# Fitting a minibinder to a zinc-ribbon protein

An arginine projects from a loop of the target, a zinc-ribbon domain-containing protein from a Deltaproteobacteria bacterium, and meets the helix of a 92-residue minibinder. Elsewhere, the binder's first strand pairs with a target strand.

Target sequence: MSKEGRTPCPECGATNRARALYCLACGAKLTRPAPPVTQTRVDARRLRGWMACFDFDQTGETFLLREGQNVLGAEPREATVLLAAGQGQVAPRHGALRVEPDGGAWATPLDGELRVNGEALPRAGGPLRDGDTLGVGAYTLTVKLLS

Starting binder: NNYDENIMILNLDLLTIGGKKAALAEAFFRGRLYRLSFLVDGDRVYIEHDGNRYVFDLAKDRYISYKGSASDEIREDVHHIAFHVIKILRQQ

Predicted complex (target, then binder):
Amino acid sequence: MSKEGRTPCPECGATNRARALYCLACGAKLTRPAPPVTQTRVDARRLRGWMACFDFDQTGETFLLREGQNVLGAEPREATVLLAAGQGQVAPRHGALRVEPDGGAWATPLDGELRVNGEALPRAGGPLRDGDTLGVGAYTLTVKLLS
Amino acid sequence: NNYDENIMILNLDLLTIGGKKAALAEAFFRGRLYRLSFLVDGDRVYIEHDGNRYVFDLAKDRYISYKGSASDEIREDVHHIAFHVIKILRQQ
Repeated sequence: MSKEGRTPCPECGATNRARALYCLACGAKLTRPAPPVTQTRVDARRLRGWMACFDFDQTGETFLLREGQNVLGAEPREATVLLAAGQGQVAPRHGALRVEPDGGAWATPLDGELRVNGEALPRAGGPLRDGDTLGVGAYTLTVKLLS
Repeated sequence: NNYDENIMILNLDLLTIGGKKAALAEAFFRGRLYRLSFLVDGDRVYIEHDGNRYVFDLAKDRYISYKGSASDEIREDVHHIAFHVIKILRQQ
């Protein structure tokens, strides 16, 4: 049970909210249990490539591509490649990129349209090659694949 | 216990940059999506969130630097999320 919403820091005396895990003034650890974690998805799969996007940030936004299935989408619980800036133009599970151990790749539309070098892919999908431009809603992604 | 305040680490991409452990984390906490980056260099963990920079000291188990403009609520949330991510990184 939290008390009064305050936790004074034992090292520097600064007042912190009861939920603070570390003092905001001096950084010292406070004696509070951390909230439980109900889900953890760790992706340690071999890196096979990445994609870059300049539509929303001129310095570029980077998205990693791992061996196996890479789900592109706007829903954090569904996507392994989160396209959060898509606001209504990217479906929760928009498409998938499958990257094989040999570096070959295949793009498959799921709930959204995928475009490769400006052409919409059929339902069965199509090959994805190093240097291709992948269109996903408002995202224009330059694809780099390691082989 | 308040299960509405549970942390969900929706994706934690583990990688290596310049020989150092790193991670990109996507976490949902308290109704917000957090995207954090982590770089482990010796006993220091460099954490970035939305232009805000935190340095955590593993040996001292404390934050030693903050540079940014995040609200106290956001900083607290980042501390909570980072607590769990750092545990995972230390086990690697």

All structures and outcomes here are computational predictions, not measurements. Each variant is compared with its parent, the best design so far. Substituted residues belong to the binder, and their contact partners to the target.

## L12Y, E73Q, E76K

We begin with L to Y at position 12, E to Q at 73 and E to K at 76. L12 pairs with the backbone of target R41 and D43. E76 forms salt bridges with R17 and the loop arginine, R19, both of which E73 grazes.

The variant ranks worse. Y12 loses the pairing and K76 the bridges, and either loss could be responsible.

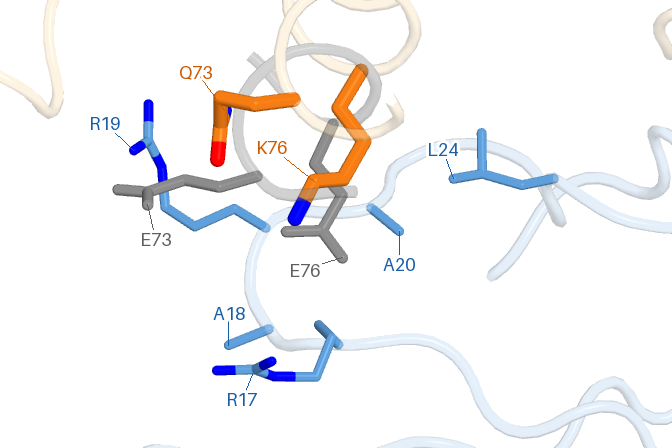
E76K and E73Q near target R17 and R19, with old side chains gray, new ones orange and target residues blue. Throughout, dashed lines are the polar contacts of just the one model drawn; a bond that most other predictions lack is treated as absent in the text.

## N11H, L12K, D72I, H84F

Next come N to H at position 11, L to K at 12, D to I at 72 and H to F at 84. N11 makes only glancing contacts, L12 rests on target V42, D72 meets L24, and H84 hydrogen-bonds to the P35 backbone.

This ranks far worse. With no reliable pose, contacts cannot identify the cause.

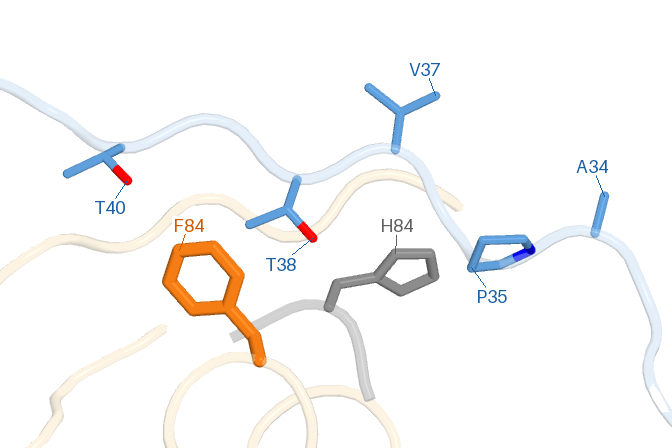
H84F near target P35 and V37.

## M8I, Y63F

Consider M to I at position 8 and Y to F at 63. M8 lies against target Q39 and R77, while Y63 touches Y22 and pairs with the G27 backbone.

The ranking hardly moves. I8 makes little contact, but F63 keeps both interactions, suggesting that the hydroxyl is dispensable.

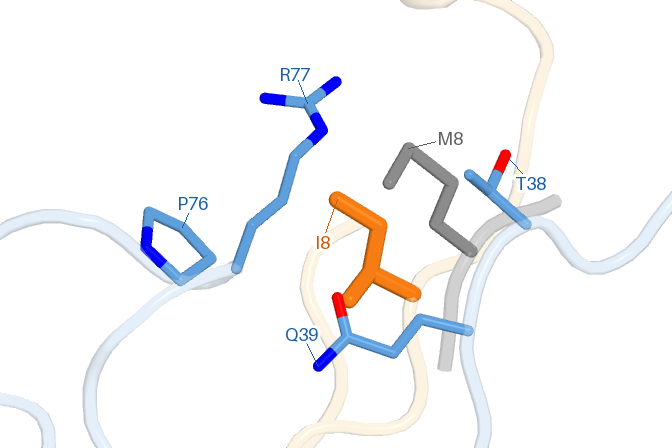
M8I near target Q39 and R77.

## L14E, E76R

The substitutions are L to E at position 14 and E to R at 76. L14 touches target V42 and bonds through its backbone to D43 and R66; E76 bridges R17 and R19.

Affinity is expected to fall. E14 disengages, and R76 places positive charge beside two arginines, where repulsion is likely.

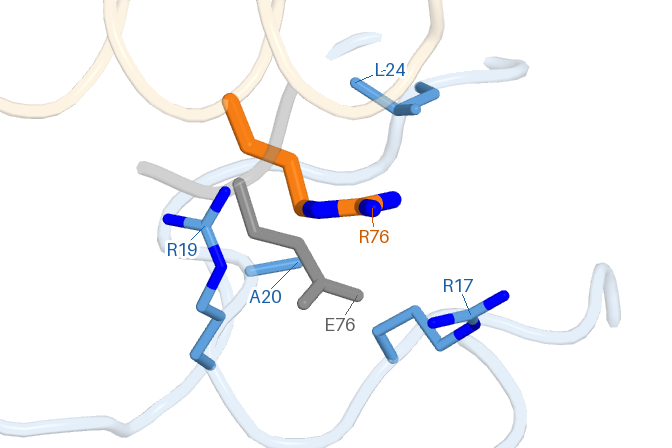
E76R near target R17 and R19.

## L10D, R62Q, Y63T, H80Y

This variant combines L to D at position 10, R to Q at 62, Y to T at 63 and H to Y at 80. L10 touches target P76 and R77, R62 bridges E11, Y63 meets Y22, and H80 bonds to the R19 backbone.

It ranks worse. T63 and Y80 preserve their contacts, so suspicion falls on Q62, which loses the salt bridge, and D10, which trades R77 for Q39.

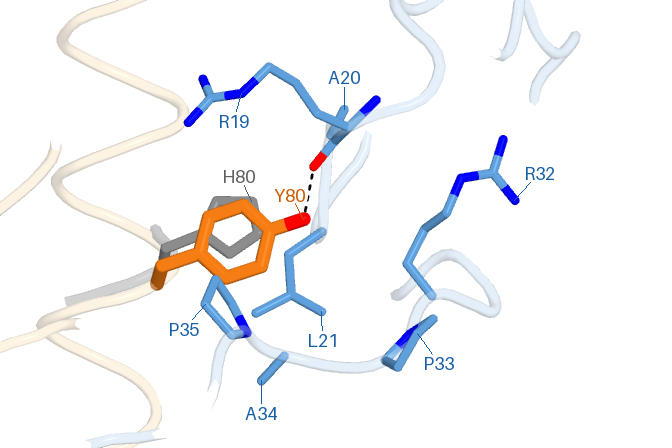
H80Y near target R19, L21 and P35.

## H79Q, H80N

Take H to Q at position 79 and H to N at 80. H79 leans on target Y22, and H80 on L21 and P35.

The pair ranks better and becomes the parent. Q79 gains a hydrogen bond to the Y22 backbone, while N80 retains the one to R19. The flexible glutamine amide may suit this loop, although neither substitution is tested alone.

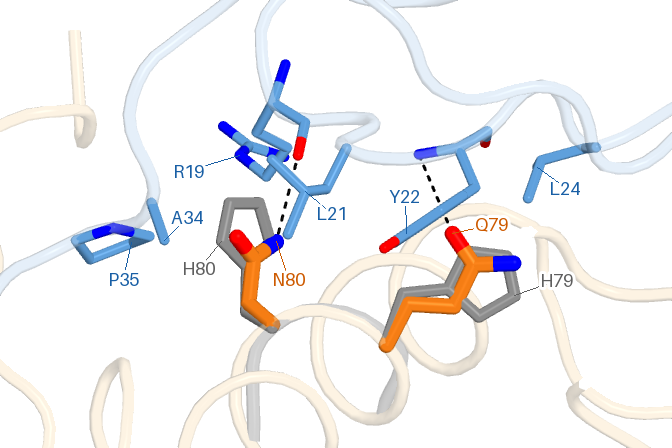
H79Q and H80N near target R19, L21 and Y22.

## N2L, M8I, N80H

Here we have N to L at position 2, M to I at 8 and N to H at 80. N2 has no stable partner, M8 touches target Q39 and R77, and N80 meets R19 and P35.

These are expected to reduce affinity. L2 stays free, I8 loses R77 and H80 adds L21, a mixed picture with no clear cause.

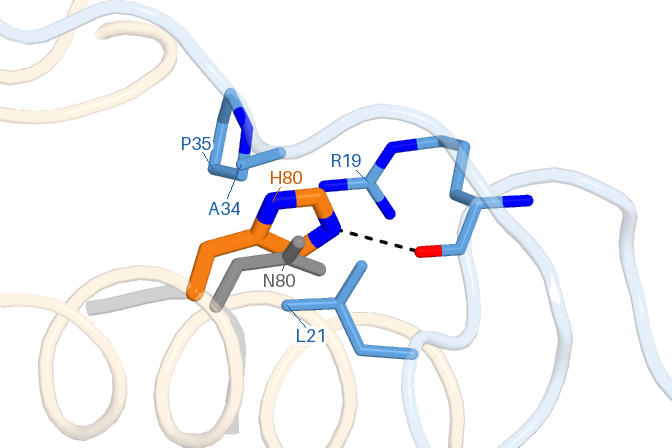
N80H near target L21 and P35.

## N2K, I9Q, D13N

Now try N to K at position 2, I to Q at 9 and D to N at 13. N2 is free, I9 pairs with target Q39 and R41, and D13 bridges R66 while lying near the acidic D43.

The variant ranks better, and all three carry forward. K2 remains free, Q9 turns to R77, and binder M8 now pairs with target T38, suggesting a shifted strand. Neutral N13 gives up the bridge but may relieve repulsion from D43.

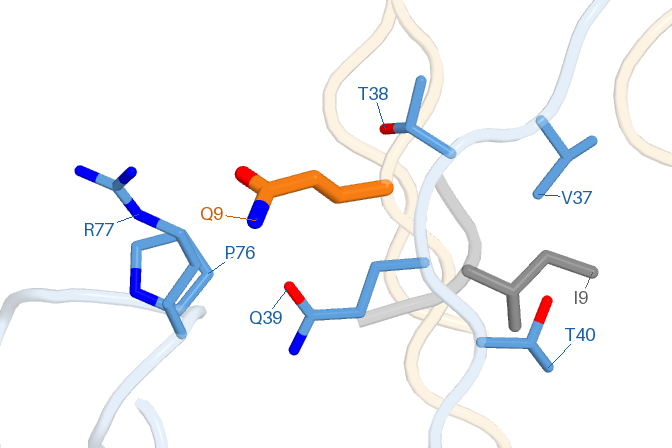
I9Q near target Q39 and R77.

## N13S, E76V

The next pair is N to S at position 13 and E to V at 76. N13 skims target D43, L64 and R66, and E76 bridges R17.

Predicted affinity is essentially unchanged, so the parent stays. S13 hydrogen-bonds to R66, V76 rests against the arginines, and binder D77 bridges target R19. These contacts may offset the lost glutamate.

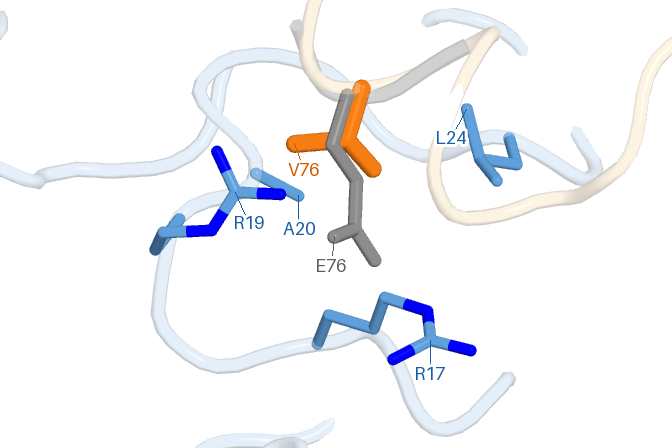
E76V near target R17, R19 and L24.

## N1G, Y3F

At the amino terminus come N to G at position 1 and Y to F at 3. N1 has no lasting contact, while Y3 hydrogen-bonds to target E75.

The variant ranks level with the parent and is set aside. Neither new residue engages the target, so that bond probably matters little.

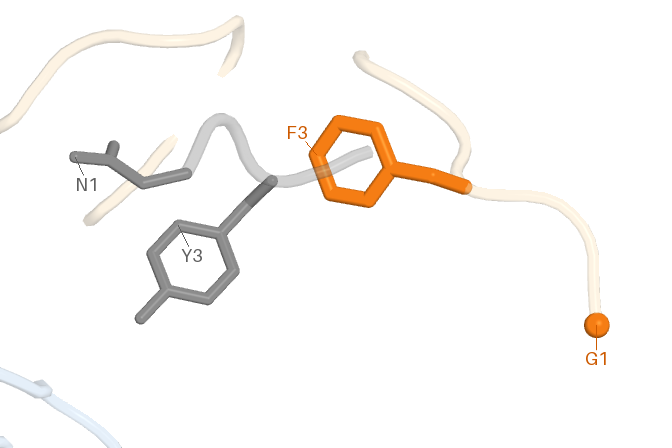
N1G and Y3F, with the old binder overlaid on the new pose and no target residue near enough to draw.

## L24I, D72E, R75K

These substitutions are L to I at position 24, D to E at 72 and R to K at 75. Binder L24 grazes target L64. D72 and R75 touch target L24, with R75 also bonding to its backbone.

The ranking is similar, and the parent stays. E72 reaches target R6 for a salt bridge while K75 loses the backbone bond, possibly an even trade.

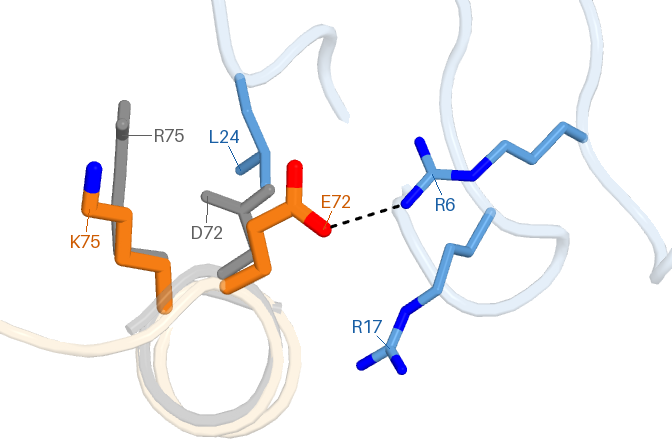
D72E and R75K near target R6 and L24.

## M8G, F29Y, E73Q, N80H

Consider M to G at position 8, F to Y at 29, E to Q at 73 and N to H at 80. M8 contacts target V37 and T38, F29 has no firm partner, E73 brushes R17, and N80 bonds to the R19 backbone.

This set is expected to enhance affinity and becomes the parent. Y29 hydrogen-bonds to R19, and H80 adds packing against it, while G8 and Q73 make little contact. Fuller engagement of R19 may explain the gain, but H80 also appears in an earlier, lower-ranking variant and cannot take the credit alone.

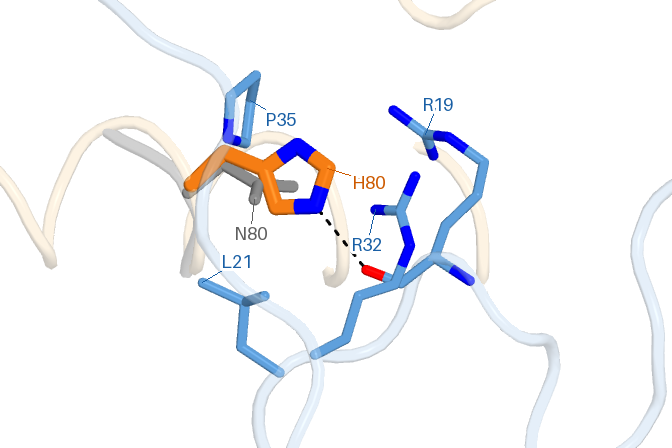
N80H near target R19, L21 and P35.

## R30Y, L33T, F56L, E76K

This variant carries R to Y at position 30, L to T at 33, F to L at 56 and E to K at 76. R30 touches target R19, L33 meets L82, F56 meets Y22, and E76 bridges R17 and R19.

It ranks worse. Y30 bonds to R19 as binder Y29 lets go, T33 nearly loses L82, and L56 keeps Y22. K76 loses both bridges, again implicating positive charge here.

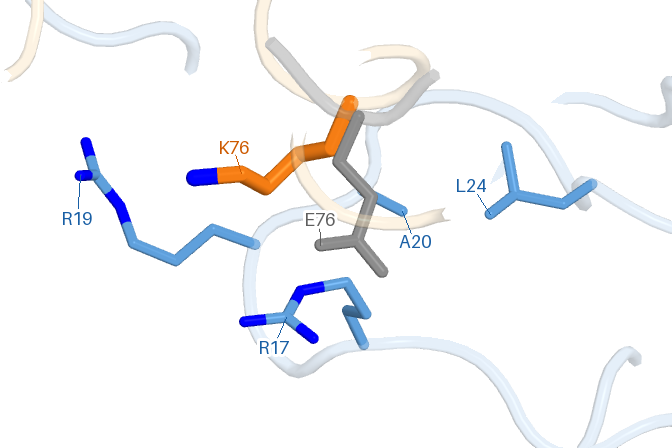
E76K near target R17 and R19.

## I7T, L12K, R75H, E76T

Next are I to T at position 7, L to K at 12, R to H at 75 and E to T at 76. The old residues contact target V37, V42, L24 and the R17/R19 pair, respectively.

A large drop in affinity is predicted, and the pose is too uncertain to interpret. K12 also appears in the earlier variant lacking a reliable pose, hinting that charge suits the nonpolar V42 poorly.

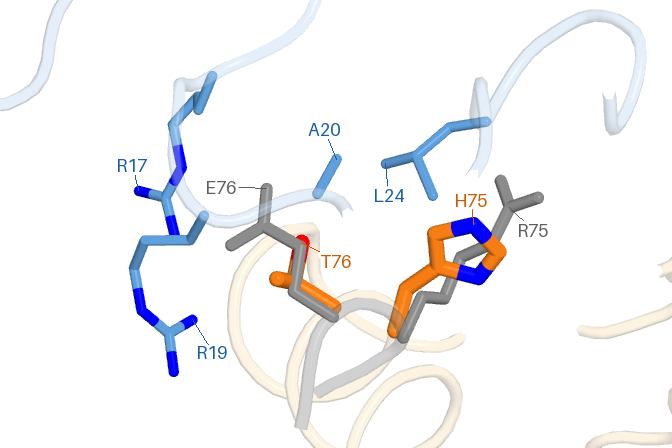
E76T and R75H overlaid on the parent's pose, near target R17, R19 and L24.

## D4E, L12T, N13F, F83Q

Take D to E at position 4, L to T at 12, N to F at 13 and F to Q at 83. D4 is free, L12 covers target V42, N13 bonds to R66, and F83 rests on L21 and A34.

The result ranks worse. T12 keeps its backbone pairing but loses V42, F13 loses R66, and Q83 moves to Y22. These losses apparently outweigh E4's new salt bridges to R19 and R32.

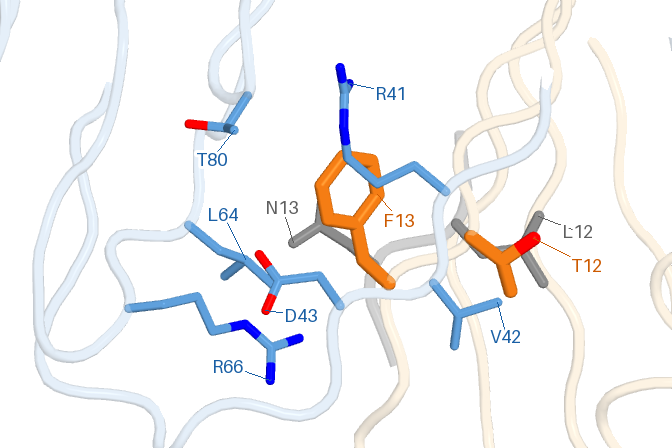
L12T and N13F near target V42, D43 and R66.

## G8Y, L10N, N11W

The first strand receives G to Y at position 8, L to N at 10 and N to W at 11. G8 skims target T38 and Q39, L10 pairs with Q39 and R41, and N11 bonds to R41 and P76.

This ranks far worse. Y8 adds little, W11 bonds to A79 instead, and N10 loses the backbone pairing. Disruption of the shared sheet is the likely cost.

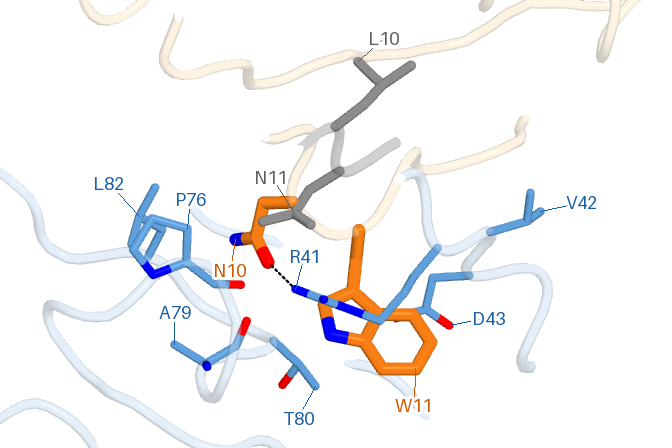
L10N and N11W near target R41, A79 and T80.

## E26M, R30E

Here the substitutions are E to M at position 26 and R to E at 30. E26 touches target L82, and R30 lies against R19 despite their like charges.

The pair is expected to reduce affinity. M26 keeps L82, but E30 only grazes R19 and forms no salt bridge. The packing of R30 may be worth more than its charge suggests.

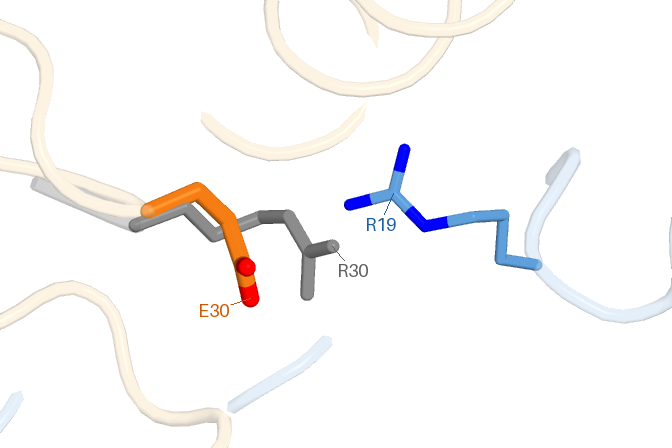
R30E near target R19.

## What this target wants

The best design is the variant that introduces G8, Y29, Q73 and H80 while inheriting K2, Q9, N13 and Q79. It ranks far better than the start and has a confidently predicted interface.

Final binder: NKYDENIGQLNLNLLTIGGKKAALAEAFYRGRLYRLSFLVDGDRVYIEHDGNRYVFDLAKDRYISYKGSASDQIREDVQHIAFHVIKILRQQ

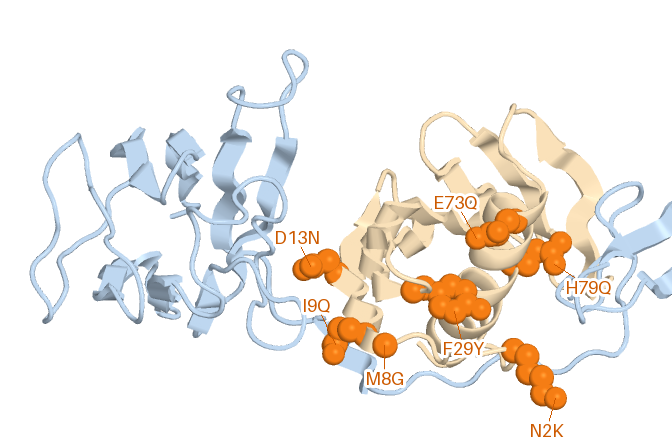
The final complex, with the target pale blue, the binder pale orange and side chains that differ from the start as orange spheres.

The predictions favor a binder strand paired with target Q39 through D43, with leucines at 10, 12 and 14 covering target V37 and V42. A small, neutral hydrogen-bonding residue suits position 13. Around target R17 and R19, they favor binder E76, Y29 and R30, with histidine or asparagine at 80. Binder Q79 bonds to the neighboring backbone, F83 covers target L21, and R62 bridges target E11.

Because substitutions come in groups, each preference is an inference. The predictions most consistently disfavor replacing L12, disturbing the strand pairing and placing positive charge at position 76.